Minibinder variants against an ABM domain-containing protein

The target was an ABM domain-containing protein from Burkholderiales.

Target sequence: MSDTSSQTAPTSAGGSFLQVIAQYHVKPGLGDQVGALLVELTEATRREAKNLAYAFYRSPQDADRYVILEQYTDASGLDEHRASEHFQRLGFGTIIPMLVSREVTSYVVRTSADGKPVDAVKT

Starting binder sequence: GGELYERELNRLLRDVSESRQRIVRKAFAIFRELVREEPPERQEELARTGVKILLDDFGVITDEERKEEFARAFIAWLD

A model of the two together, with the target as the first chain:
């Protein structure tokens, strides 16, 4: 960004947030169990001071696939989530061992003064 | 018992900001307590696997040899 930083400045008076997209491929037959655990993890995560949103959805085409959409005030919010007791116990200690694979991507999303996304940069 | 763990973690986190280091250290402290709740015969494998995943999730850049060295130090810290 150093070669272009002087050319453009954000014109928005808004802020930013961290968007996280997690894709889970659950071991065959464990989709219901993971879903129940994700309900519990969702409730605990929504109580974190820096969590702005947390929701998950199950594929109607594949009962062993989920997407989780998470938003945090910034990268420190995601770090605190990963360090939390509920994530360590429910996510890391229970759900993740039940997965064939997972993919987690995150983006810093810049917003205008009215909160609308205007840019996103993958972290 | 945790001198080796502290030395190895300090080395891994050398270029990480102080505020982020505090978060990572908290994560490993909590994980240690969760591992210690498991039956003794399951603790080493859980610790070894989990330490490497946590390092990856926090984006700690290192190689497999260093991850293994840290895992051994973490396992020694369980006692």
């Amino acid at each position: 960004m150093s070669d272009t930083s002087s050319q453009t400045a954000p014109t928005s008076a808004g802020g930013s947030f961290l968007q996280v997209i997690a894709q889970y491929h659950v071991k065959p037959g464990l989709g219901d169990q993971v879903g129940a655990l994700l309900v519990e993890l969702t409730e605990a995560t929504r109580r974190e001071a820096k969590n702005l949103a947390y929701a998950f959805y199950r594929s109607p085409q594949d009962a062993d696939r989920y997407v989780i959409l998470e938003q945090y005030t910034d990268a420190s919010g995601l770090d605190e989530h990963r360090a939390s007791e509920h994530f360590q116990r429910l996510g890391f200690g229970t759900i993740i061992p039940m997965l064939v694979s997972r993919e987690v991507t995150s983006y810093v999303v810049r917003t205008s003064a009215d909160g609308k996304p205007v840019d996103a940069v993958k972290t | 018992g945790g001198e080796l763990y502290e030395r190895e973690l300090n080395r891994l986190l050398r270029d990480v900001s102080e505020s982020r280091q505090r978060i990572v250290r908290k994560a490993f402290a909590i994980f240690r307590e969760l591992v210690r709740e498991e039956p003794p015969e399951r603790q080493e494998e859980l610790a070894r696997t989990g330490v490497k995943i946590l390092l990856d999730d926090f984006g700690v850049i290192t190689d497999e040899e260093r991850k293994e060295e840290f895992a051994r130090a973490f396992i020694a810290w369980l006692d």

All structures and binding effects here were computed, not measured, so however plausible, they remain predictions.

The first round tried G50F, and the interface was predicted to bind worse. G50, on the binder's third helix, had only grazed target F92. With phenylalanine there, the binder could not be placed reliably, so perhaps the ring had no room.

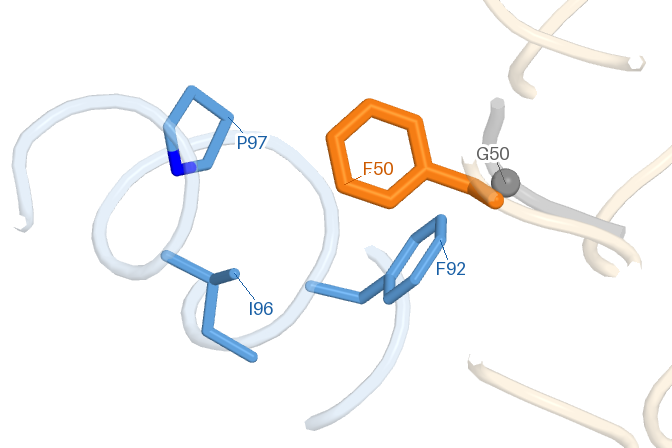
G50F near target F92, I96 and P97, with the old side chain gray, the new one orange and target residues blue. Each close-up shows one of several predicted models, with close polar atoms joined by dashes; the text goes by what most predictions agree on, which may be fewer bonds.

In round two, I23A left the binder with far tighter predicted binding and became the baseline. On the binder's second helix, I23 had rested against target D79 and E80, while alanine touched only D79. Binder K26 gained a contact with target A83, and binder L34 lost one with target R89. A smaller side chain may have let the helix settle more comfortably beside this acidic patch.

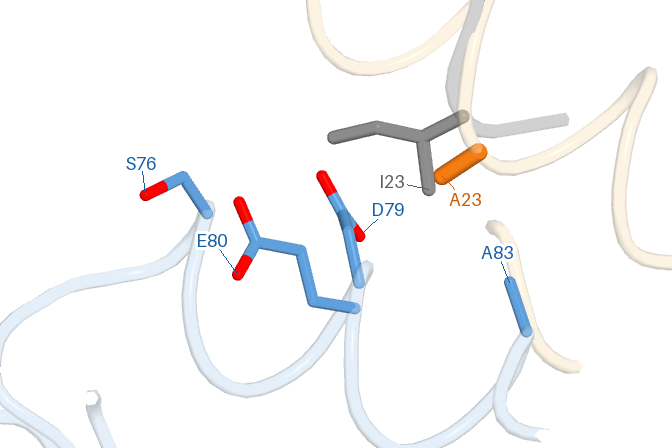
I23A with target S76, D79, E80 and A83.

The D57Q variant was predicted to bind far worse than the baseline. On the third helix, binder D57 had leaned on target R82, made a backbone hydrogen bond to it, and formed a salt bridge with target R102. Glutamine gave no dependable binding arrangement, plausibly because a neutral amide could not replace a negative charge beside these arginines.

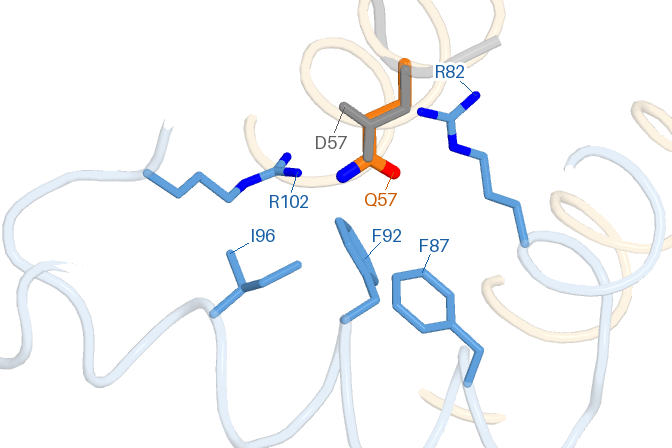
D57Q laid onto the earlier design's pose, with target R82, F87, F92, I96 and R102.

Next came A27Y, and modelled binding deteriorated sharply. Binder A27, on the second helix, had sat against target A83, and with tyrosine no convincing complex emerged. Facing alanines let helices approach closely, which a large ring probably prevented.

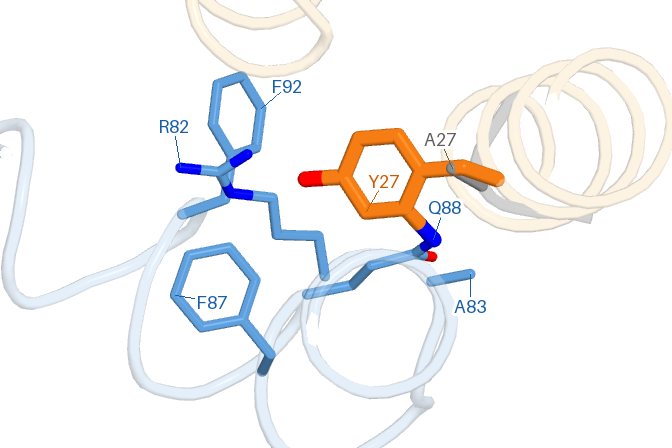
A27Y with target R82, A83, F87, Q88 and F92.

For the L34Y variant, the computed interface was weaker. Binder L34, further along the second helix, had touched target Q88. Tyrosine kept that contact, reached target R89 and hydrogen-bonded to target E85, so the contacts did not explain the loss.

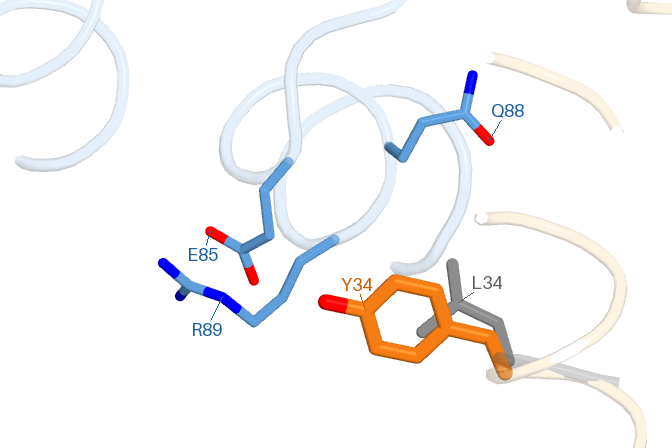
L34Y with target E85, Q88 and R89.

In round six, F58W was expected to leave the binder holding on far less tightly. Binder F58, on the third helix, had lain against target D79 and R82. Tryptophan kept only R82, and neighbouring binder D57 stopped packing against that arginine. The larger ring may have fitted awkwardly in this baseline.

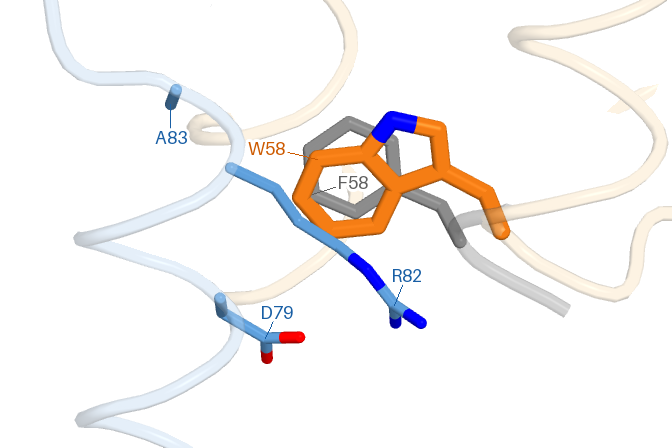
F58W with target D79, R82 and A83.

The L34V variant was predicted to bind better, and the swap joined I23A in the baseline. Where leucine had touched only target Q88, valine met both Q88 and R89. Binder I30 also picked up target E85, and binder L54 picked up target Q88. The compact, branched side chain seemingly allowed a snugger fit for the residues around it.

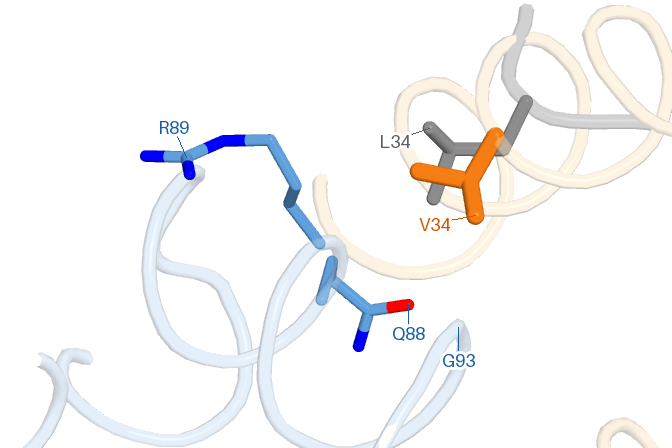
L34V with target Q88, R89 and G93.

Round eight was F58M, and against the new baseline, computed binding fell steeply. Methionine still touched target D79 and R82, as phenylalanine had, but binder L54 lost target Q88. A flexible chain may have supported this part of the interface less well than a flat, rigid ring.

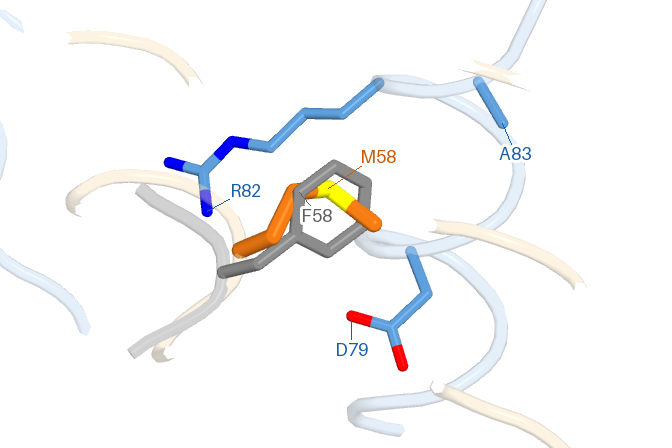
F58M with target D79, R82 and A83.

With K26M, the interface was predicted to bind far worse. At this second-helix position, lysine and methionine both rested on target A83, leaving the drop unexplained by contacts. Losing a positive charge in the general vicinity of target D79 and E80 was one possible cause.

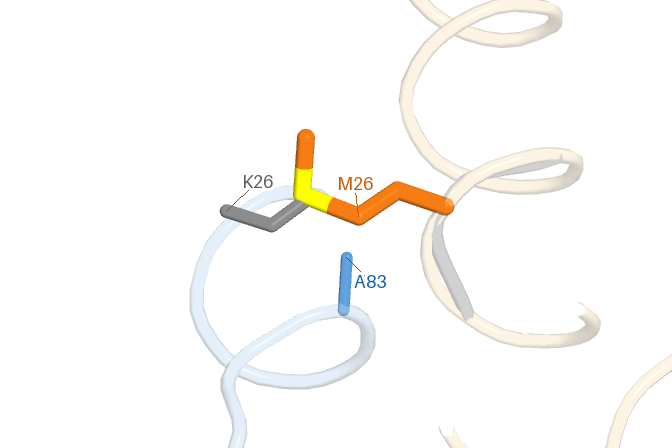
K26M with target A83.

The A23R swap left the binder with much weaker modelled binding. Alanine had touched only target D79, whereas arginine also reached target E80 and formed a salt bridge with it. Both isoleucine and arginine had now reached E80 and fared far worse than alanine, suggesting that small size mattered more here than charge pairing.

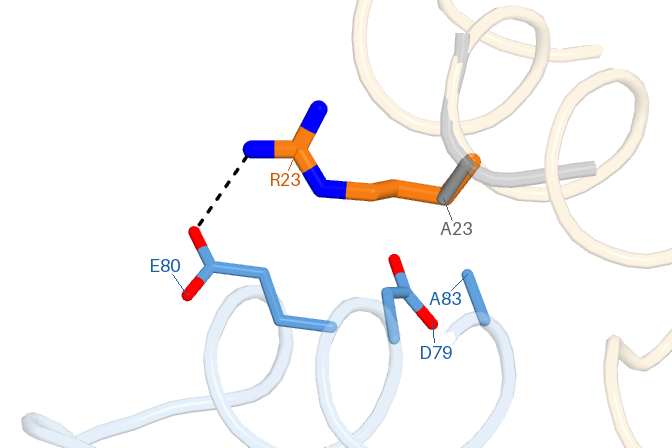
A23R with target D79, E80 and A83.

The L54Q variant was expected to bind better and was carried forward with I23A and L34V. On the third helix, binder L54 had lain against target Q88 and F92. Glutamine stayed on F92 and made a hydrogen bond to Q88, while binder D57 gained a salt bridge with target R82 and a contact with F92. Glutamine likely suited this mixed surface by offering both a short hydrocarbon stretch and a polar tip.

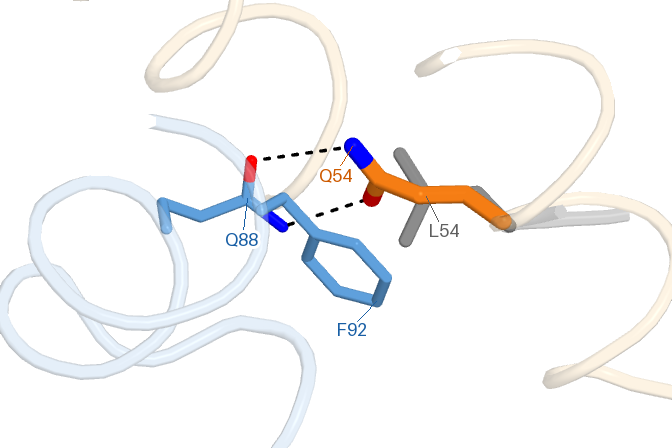
L54Q with target Q88 and F92.

Round twelve repeated F58W on the updated baseline, and predicted binding was essentially unchanged, so phenylalanine stayed. This time tryptophan kept both target D79 and R82, although binder D57 lost its salt bridge to R82 and its packing against target R82 and F92. The contrast with round six suggested that tolerance for the bigger ring depended on the intervening swaps, L34V and L54Q, whose shares could not be separated.

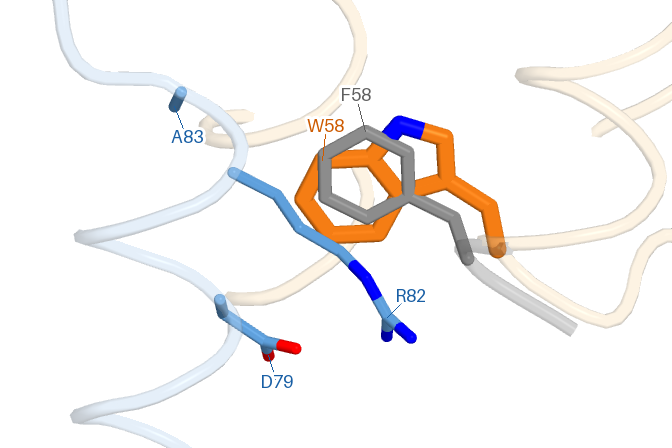
F58W with target D79, R82 and A83.

For R20K, the modelled interface bound about the same, and arginine was retained. At this second-helix position, either residue lay against target D79 and formed a salt bridge with it, so the positive charge seemed to be what counted. Binder F58 also gained a contact with target A83, without evident benefit.

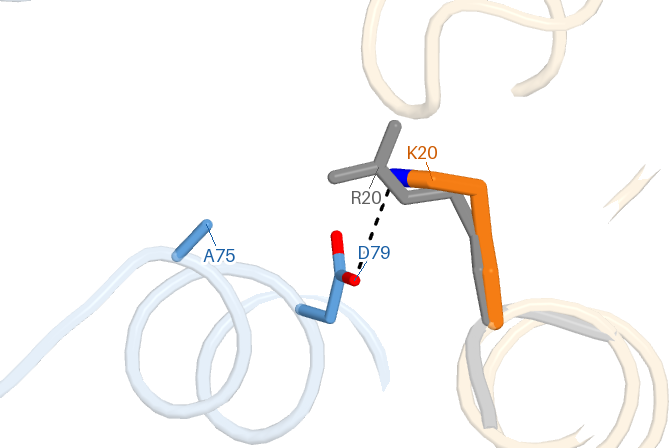
R20K with target A75 and D79.

V34T was predicted to leave the binder holding about as tightly, and the baseline kept valine. Valine had pressed against target Q88 and R89, while threonine only brushed those residues and target G93. Their similar size and branched shape may have mattered more than the closeness of those contacts.

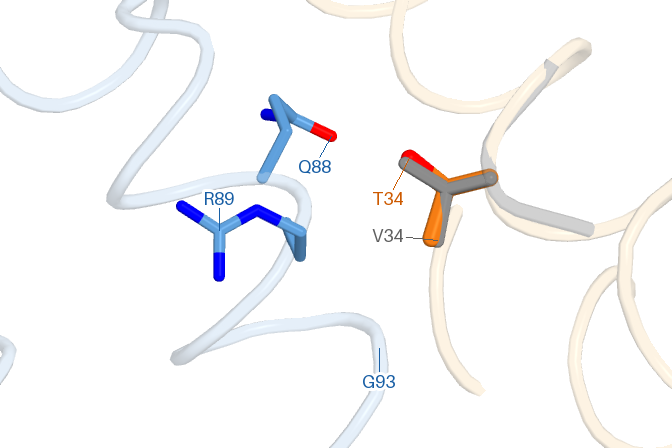
V34T with target Q88, R89 and G93.

The F58N variant bound far worse in the predictions. Phenylalanine's contacts with target D79 and R82 disappeared, and asparagine found no lasting partner. The binder shifted, and its D57 lost both the salt bridge with target R82 and the contact with target F92. The ring had probably helped seat the third helix, a job for which asparagine seemed too short and polar.

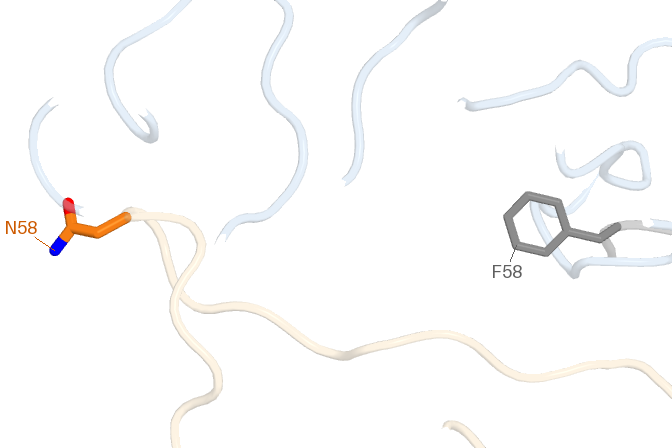
F58N with the old binder laid onto the new pose and no target residue close enough to draw.

Round sixteen was A27L, and computed binding deteriorated greatly. Leucine touched target A83 as alanine had, but binder R20 stopped packing against target D79, and binder D57 lost its salt bridge to target R82 and its contact with target F92. As with tyrosine, the extra bulk likely disturbed a close fit.

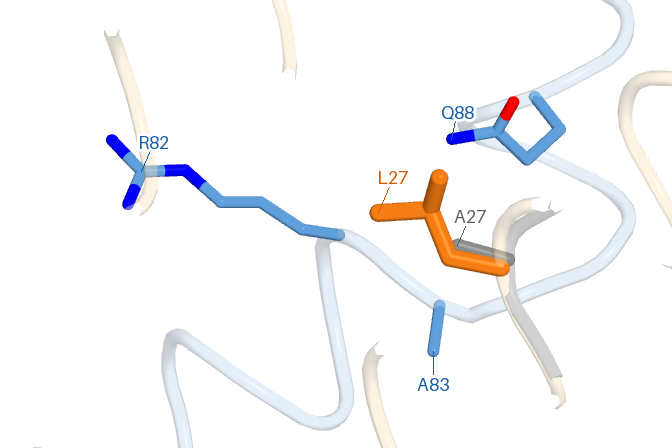
A27L with target R82, A83 and Q88.

The best design of the series carried I23A, L34V and L54Q. It had a confidently modelled interface and was predicted to bind far better than the start.

Final binder sequence: GGELYERELNRLLRDVSESRQRAVRKAFAIFREVVREEPPERQEELARTGVKIQLDDFGVITDEERKEEFARAFIAWLD

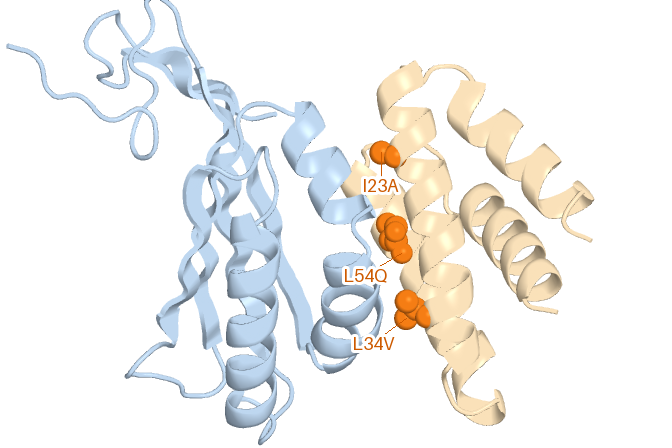
The whole final complex, with the target pale blue, the binder pale orange and the side chains changed by I23A, L34V and L54Q as orange spheres.

On the binder's second helix, the predictions favored small side chains at the close approaches: alanine at 23 against target D79, alanine at 27 against target A83, and valine or threonine at 34 beside target Q88 and R89. Arginine and lysine served about equally at 20, opposite target D79, and lysine was strongly preferred to methionine at 26. Binder I30 lay against target E85 and Q88, and binder F31 and I53 against target F92, though none of these was varied.

On the third helix, they favored glycine over phenylalanine at 50, glutamine at 54 for target Q88 and F92, aspartate at 57 for target R82 and R102, and an aromatic ring at 58 for target D79 and R82, with phenylalanine more dependable than tryptophan. The changes to avoid, by these predictions, were adding bulk at binder positions 23, 27, 34 or 50, removing the charge at 26 or 57, and giving up the ring at 58.